User: The target is a DUF3145 domain-containing protein from Micrococcales.

Target sequence: MSALAEAVRGMVFIHAAPKALCPHIEWAIGRALGDPAAIRWEDQPVLPGARRAEVPWEGREGSGAAIASALRGWPDVRFEVTEEGGVEGSRWMHTPSLGMTRTTVDALGTVLVSEHRVRAAMELAGRDLAALHRELRGALGTDWDDELEAFRHASDASPVIWLHKAG

Starting minibinder: MSFREYMKEAMEEVGESFAEFAEERGLDAEEVLEANEELIDALADDSVSDDEIFEKMTSFAHELKDNLSENGFSLDDFSDYMN

This is the structural model for those sequences.
């Protein structure tokens, strides 16, 4: 029996990592996948001295969790890891200020929030609308998305984007 | 070159940069450079497992971060110095 039925794909996005930690990140990803690889690092213009990278990966089911677990030990790194699933996949996001979160996503990348999580948010918030928004933002991963957004746009400085702005 | 050789060269560069950074600022680099040398030796030794190398990389990063922090610097400050 081949291992193809267990193979999954995903991405590692290093949105910002201190240059001094880039070798550690390369080692961590390679070890988690069992397949060492040098990563193509680029400067992250949003944060001087930081690097960014986008790393597609293929491996056994659970490799996304292993990569995220290995990278979370570096609190200064901003990262995102995805793992495809049949019906549902996973996305991990990490920022220095918020730590790590995991969301469930469907095949289109839409965040799924369980009934239990929604009910828990309502119970914790009670009559406090601001608290409810905070709990739902947490469940959706919105707070992490907000912190990562500026770093994601470093690649959006392509000529195509500039042409639209010139119009 | 092998992945371990690639990593060894990368960690040598980090160590050399930190030695220069520390000398220019009068920092006591001994423990950080010692941890760096242990990591470099482990990367060159085929009998050392990948798990042990990861532990040494973690230890080095913590020593580096602690030294920088105690002296008022961040990893970003040092990383910017490297470029």
């Amino acid at each position: 029996m081949s291992a193809l039925a267990e193979a999954v794909r995903g991405m590692v996005f290093i949105h910002a990592a201190p240059k001094a930690l880039c070798p550690h990140i390369e080692w961590a990803i390679g070890r988690a996948l069992g397949d060492p690889a040098a990563i193509r690092w680029e400067d992250q213009p949003v944060l001087p001295g930081a690097r960014r990278a986008e790393v597609p990966w293929e491996g056994r089911e659970g490799s996304g969790a292993a990569i995220a677990s290995a990278l979370r030990g570096w609190p200064d790194v901003r990262f995102e890891v995805t793992e495809e699933g049949g019906v549902e996949g996973s996305r991990w996001m990490h920022t220095p200020s918020l730590g790590m979160t995991r969301t469930t996503v469907d095949a289109l990348g839409t965040v799924l929030v369980s009934e239990h999580r929604v009910r828990a948010a309502m119970e914790l918030a009670g009559r406090d609308l601001a608290a409810l928004h905070r709990e739902l933002r947490g469940a959706l991963g919105t707070d992490w998305d907000d912190e990562l957004e500026a770093f994601r746009h470093a690649s959006d400085a392509s000529p195509v984007i500039w042409l639209h702005k010139a119009g | 070159m092998s992945f371990r050789e690639y990593m060894k060269e990368a960690m040598e560069e980090v160590g050399e940069s930190f030695a220069e950074f520390a000398e220019e600022r009068g920092l006591d680099a001994e423990e950080v450079l010692e941890a760096n040398e242990e990591l470099i030796d482990a990367l060159a030794d085929d009998s050392v497992s990948d798990d042990e190398i990861f532990e040494k990389m973690t230890s080095f990063a913590h020593e580096l971060k602690d030294n920088l922090s105690e002296n008022g610097f961040s990893l970003d400050d040092f990383s910017d110095y490297m470029n």

Reply: All structures and binding outcomes here are predictions, with no experimental measurements behind them.

User: Verdict on changing the binder's tyrosine 6 to methionine and leucine 64 to asparagine?

Reply: Highly detrimental to predicted binding. In the parent sequence, Tyr6 on helix 1 hydrogen-bonds to target Glu26 and rests against Ala38, while Leu64 on helix 3 grazes target Ala20. The mutant has no reliable pose. Losing the tyrosine hydroxyl may matter, but neither substitution is isolated.

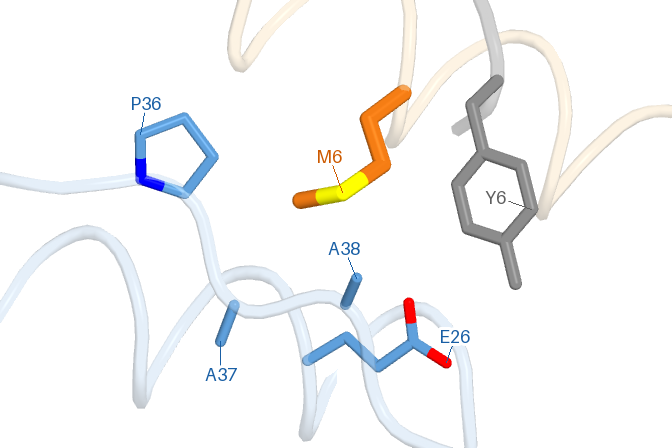
Tyrosine 6 to methionine near target Glu26 and Ala38, with the old side chain gray, the new one orange and target residues blue. These views use one predicted model apiece and draw its polar contacts as dashes; the discussion ignores those that don't recur across predictions.

User: Would arginine 4 to methionine with phenylalanine 54 to serine be worth keeping?

Reply: No, predicted binding declines steeply. Binder Arg4 touches target Trp27, and Phe54 on helix 3 lies against target Trp27, Arg31 and Trp74. The mutant cannot be placed confidently, perhaps because small, polar serine cannot cover that largely aromatic surface.

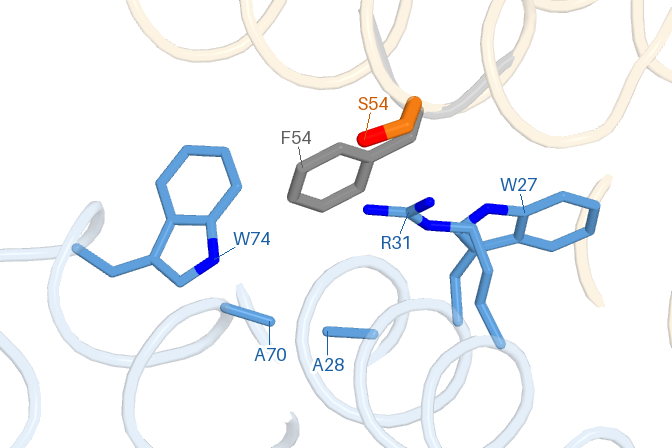
Phenylalanine 54 to serine, overlaid on the parent pose near target Trp27, Arg31 and Trp74.

User: Can a mutant with leucine 43 to histidine, isoleucine 53 to valine and leucine 75 to valine out-bind the parent sequence?

Reply: No, it is predicted to fall far short. Binder Leu43 and Ile53 meet target Trp27, while Leu75 on helix 4 meets target Pro18 and Leu21. Smaller or more polar replacements may weaken both hydrophobic patches, though no dependable pose shows this.

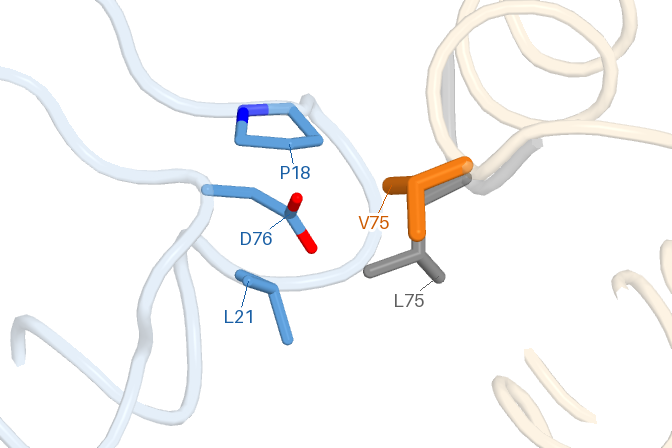
Leucine 75 to valine, overlaid on the parent pose near target Pro18 and Leu21.

User: Is binding lower or higher after isoleucine 53 to tyrosine alone?

Reply: Much lower, by prediction. Ile53 on helix 3 leans on target Trp27, and with tyrosine no convincing complex emerges. The long, rigid phenol may not fit where a compact aliphatic group does.

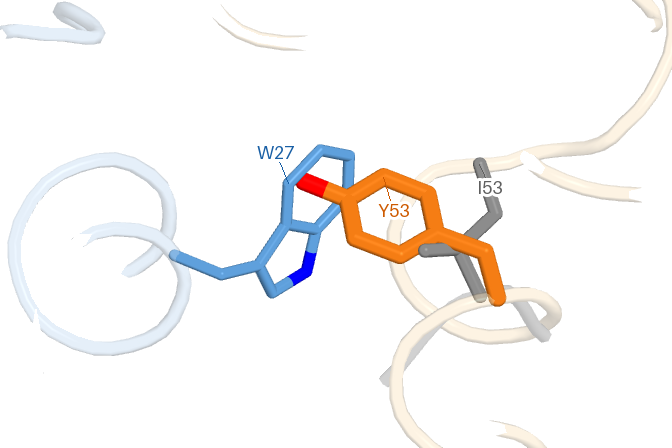
Isoleucine 53 to tyrosine, overlaid on the parent pose beside target Trp27.

User: How would you characterise the impact of methionine 7 to glutamine on the bound state?

Reply: The modelled bound state is greatly stabilised. Met7 on helix 1 touches target Pro23 and Trp27. Gln7 keeps the proline contact and hydrogen-bonds to target Glu26, suggesting that an amide suits this spot beside a carboxylate. Binder Glu13 also gains a salt bridge to target Lys19, and binder Phe54 reaches target His24 and Ala28, although binder Met11, Met57 and Ala61 each lose an interaction with that histidine. This mutant becomes the parent sequence.

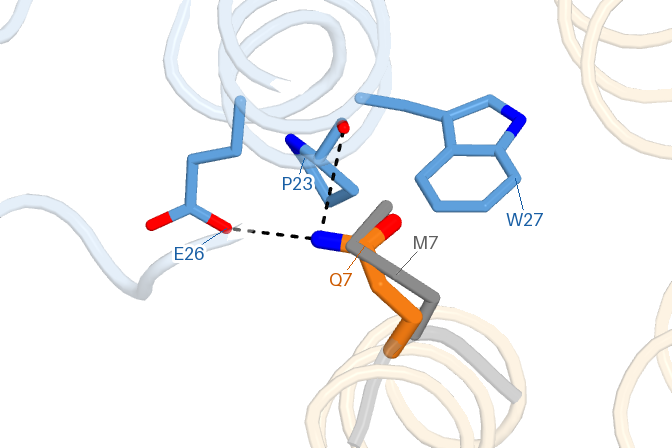
Methionine 7 to glutamine, with target Pro23, Glu26 and Trp27.

User: Verdict on serine 79 to isoleucine?

Reply: Strongly detrimental in the prediction. Ser79 on helix 4 nestles against target Pro18, Lys19 and Gly49, hydrogen-bonding to the backbone of Lys19 and Ala20. Isoleucine removes the hydroxyl and adds branched bulk, which probably explains why the mutant finds no clear pose.

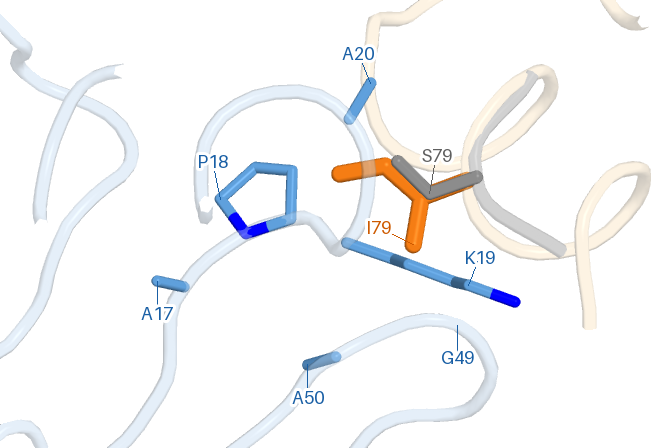
Serine 79 to isoleucine, overlaid on the parent pose near target Pro18, Lys19 and Ala20.

User: If aspartate 50 to methionine and isoleucine 53 to tyrosine were adopted, would they be worth keeping?

Reply: No, computed binding declines sharply. Both original residues touch target Trp27, and the mutant's placement is uncertain. Binder Tyr53 is already damaging alone, and Met50 does not rescue it.

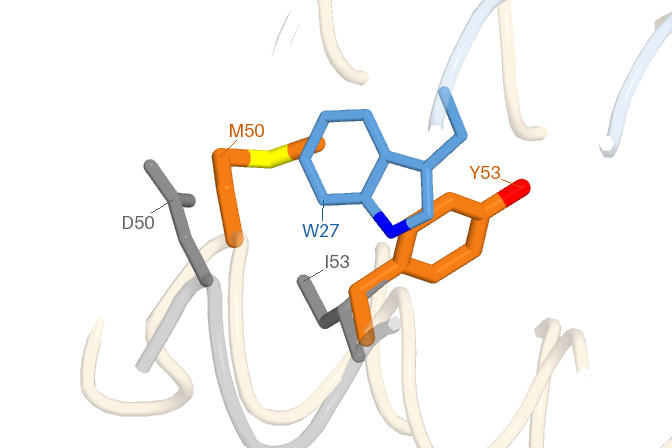
Aspartate 50 to methionine and isoleucine 53 to tyrosine, overlaid on the parent pose beside target Trp27.

User: Can glutamate 13 to isoleucine plus isoleucine 53 to serine beat the parent sequence?

Reply: No, expected binding falls well short. Isoleucine cannot reproduce Glu13's salt bridge to target Lys19, and serine offers target Trp27 little hydrophobic surface. Either loss could underlie the lack of a credible pose.

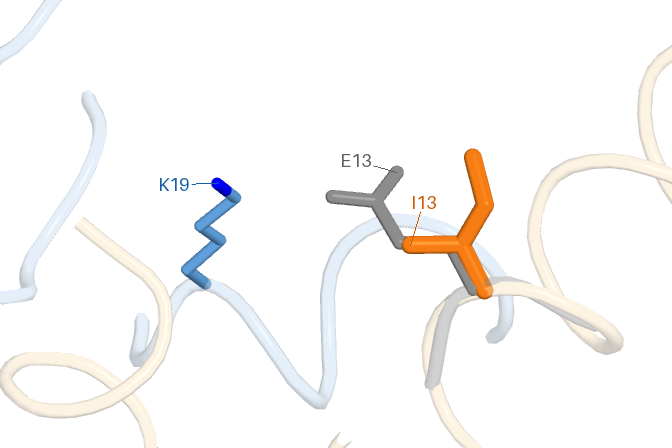
Glutamate 13 to isoleucine, overlaid on the parent pose beside target Lys19.

User: Is binding lower or higher after alanine 61 to valine and leucine 64 to threonine?

Reply: Far lower, as modelled. On helix 3, Val61 keeps alanine's contact with target Trp74 and adds Leu21 and His24, while binder Thr64 loses leucine's light touch on target Ala20. Other contacts rearrange: binder Phe54 trades target His24 for Trp74, and binder Glu13 loses its salt bridge. Valine may nudge the helices out of position, but these mixed changes do not clearly explain so large a drop.

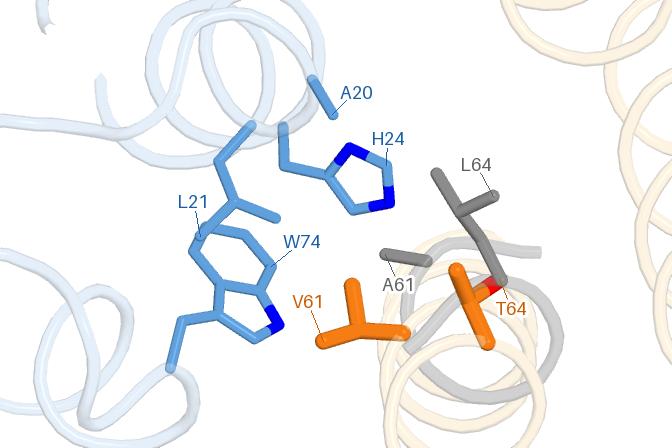
Alanine 61 to valine and leucine 64 to threonine, with target Ala20, Leu21, His24 and Trp74.

User: How do tyrosine 6 to asparagine, aspartate 50 to valine and phenylalanine 54 to tryptophan affect the bound state?

Reply: It is predicted to be severely destabilised. Binder Trp54 retains phenylalanine's partners, and Val50 touches target Arg31 as well as Trp27. However, binder Asn6 loses tyrosine's hold on target Glu26 and Ala38, and binder Thr58 loses a hydrogen bond to target His24. Asparagine may be too short, though the other substitutions could contribute.

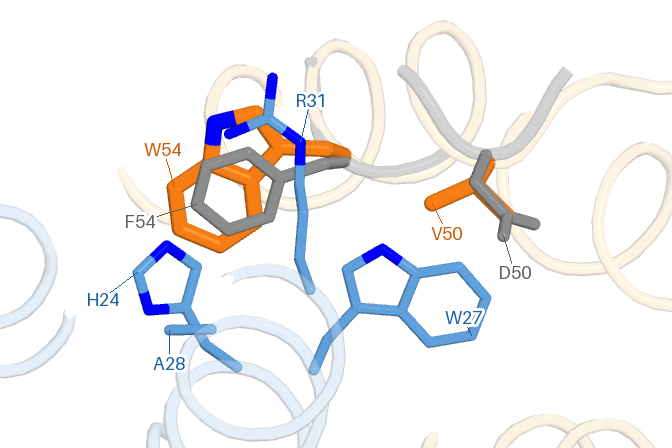
Phenylalanine 54 to tryptophan and aspartate 50 to valine, with target His24, Trp27, Ala28 and Arg31.

User: Verdict on tyrosine 6 to phenylalanine, aspartate 51 to glutamate and histidine 62 to valine?

Reply: Very detrimental to computed binding. The binder shifts, and Phe6, lacking the hydroxyl, leaves target Glu26 for Arg78. On helix 3, Glu51 loses aspartate's salt bridge to target Arg31, and Val62 loses histidine's contact with target Trp74. Binder Gln7 and Glu13 lose their polar links too, suggesting that this network depends on precise geometry.

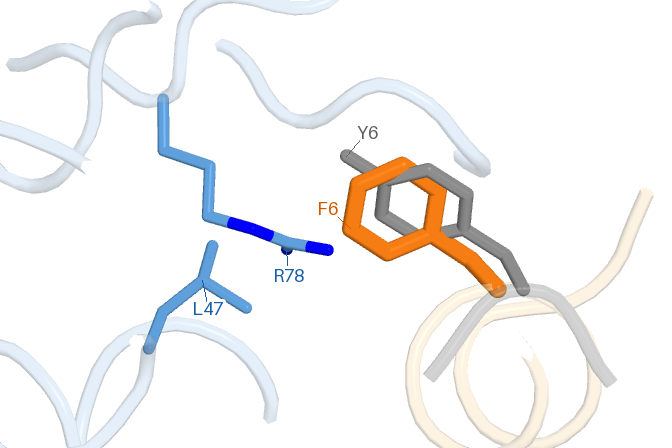
Tyrosine 6 to phenylalanine near target Leu47 and Arg78, with the parent binder overlaid on the mutant's pose.

User: Would alanine 10 to histidine, glutamate 13 to aspartate and methionine 57 to tyrosine be worth adopting?

Reply: No, predicted binding drops heavily. Binder Ala10 skims target Pro23, Glu13 pairs with target Lys19, and Met57 lies against target His24 and Trp27. Two new rings might crowd the target helix while aspartate shortens the charge's reach, but there is no trustworthy pose to check.

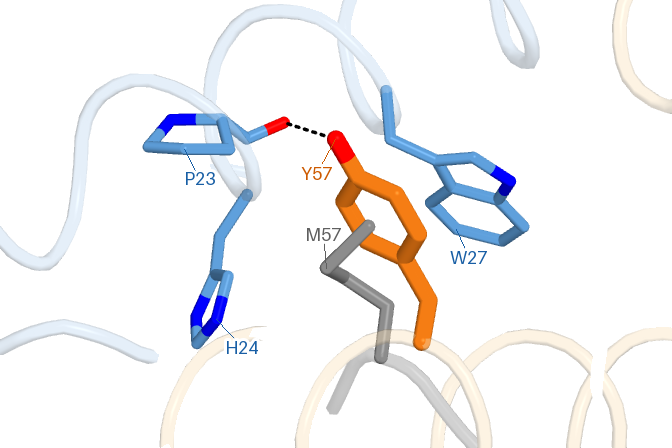
Methionine 57 to tyrosine, with target Pro23, His24 and Trp27.

User: Can isoleucine 53 to leucine, methionine 57 to valine and aspartate 80 to tyrosine together out-bind the parent sequence?

Reply: Yes, they are predicted to. Binder Leu53 still meets target Trp27, and Val57 still meets target His24 and Trp27, so both sites keep aliphatic contacts. On helix 4, Asp80 only brushes target Pro48 and Gly49, whereas Tyr80 settles against that proline. Aromatic rings pair well with proline, though no single substitution can be credited. All three enter the parent sequence.

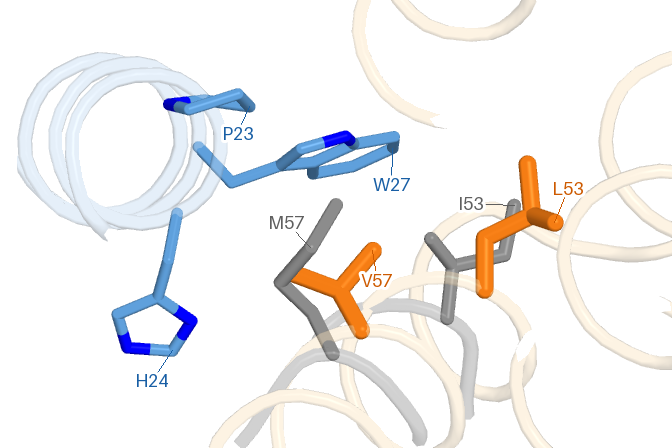
Methionine 57 to valine and isoleucine 53 to leucine, with target Pro23, His24 and Trp27.

User: Is binding lower or higher after glutamate 13 to aspartate, aspartate 50 to tryptophan and asparagine 83 to tyrosine?

Reply: Much lower, according to the prediction. The original residues contact target Lys19, Trp27 and Gly49, respectively, and the mutant has no well-defined pose. A weakened salt bridge or crowding by either large ring could be responsible.

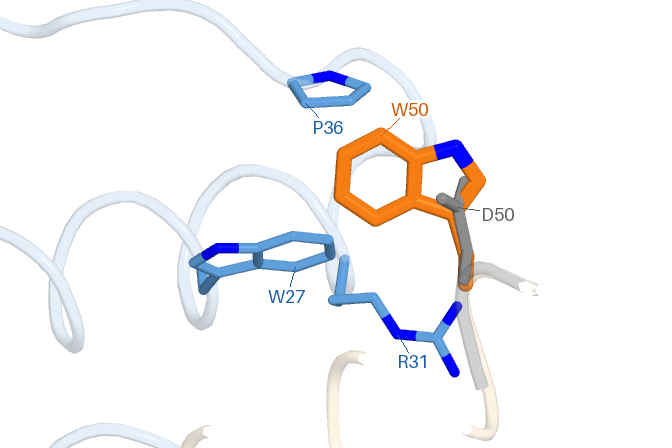
Aspartate 50 to tryptophan, overlaid on the parent pose near target Trp27, Arg31 and Pro36.

User: What is the impact on the bound state of changing the binder's valine 57 to methionine and aspartate 76 to tyrosine?

Reply: The computed bound state is stabilised. Restored Met57 adds target Pro23 to valine's contacts. On helix 4, binder Asp76 scarcely reaches target Pro18 and Leu47, whereas Tyr76 lies against both, along with target Ala17, Gly49, Ala50 and Asp76. It also hydrogen-bonds to the backbone of target Ala16 and Asp76. Binder Ser79 and Tyr80 pick up contact with target Gly49 as binder Asn83 loses it. A ring with a polar tip plausibly suits this site, although the two substitutions are not separated. Both are kept.

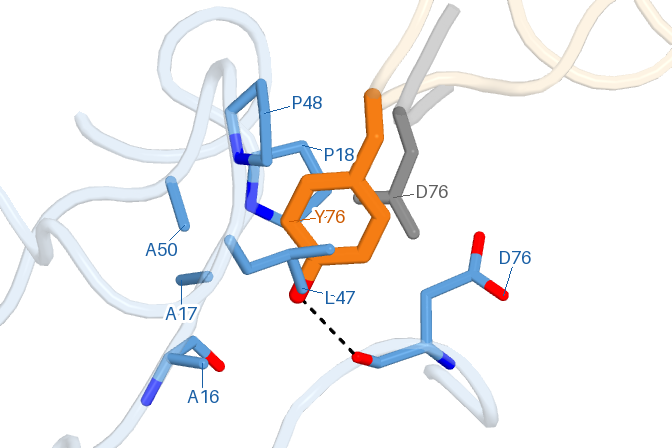
Binder aspartate 76 to tyrosine, with target Ala16, Pro18, Leu47 and Asp76.

User: Which design is best overall?

Reply: This last mutant, which is predicted to bind far better than the start and has a confidently modelled interface. It carries Gln7, Leu53, Tyr76 and Tyr80, with position 57 back at methionine.

Final sequence: MSFREYQKEAMEEVGESFAEFAEERGLDAEEVLEANEELIDALADDSVSDDELFEKMTSFAHELKDNLSENGFSLYDFSYYMN

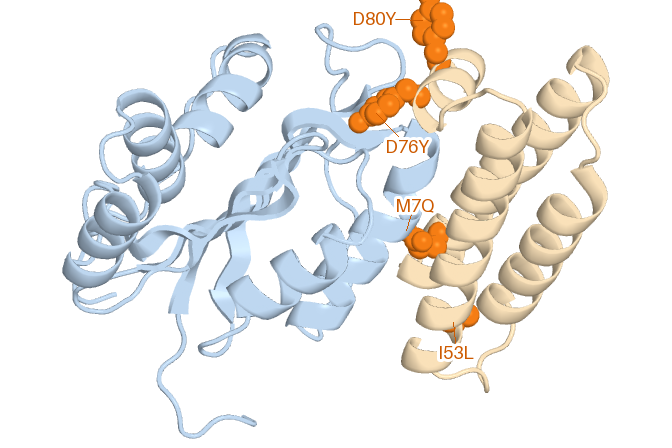
The whole final complex, with the target pale blue, the binder pale orange and side chains that differ from the start as orange spheres.

User: What does this target want from a binder?

Reply: The predictions favor hydrophobic cover around target His24 and Trp27, supplied by helix 3: aliphatic side chains at 53 and 57 and phenylalanine at 54. Around them, binder Asp51 and Lys65 form salt bridges with target Arg31 and Asp76.

On helix 1, they favor the hydrogen-bond donors Tyr6 and Gln7 facing target Glu26, with Glu13 reaching target Lys19. On helix 4, they favor small, polar Ser79 against the target backbone and tyrosines at 76 and 80 along the target loop around Pro48.

The clearest evidence comes from single substitutions, which support glutamine at 7 and argue against tyrosine at 53 and isoleucine at 79. Combined substitutions suggest, less certainly, that a design should avoid removing Tyr6's hydroxyl, shortening Glu13, putting serine at 53 or 54, or adding bulk at 10, 50, 57 or 61.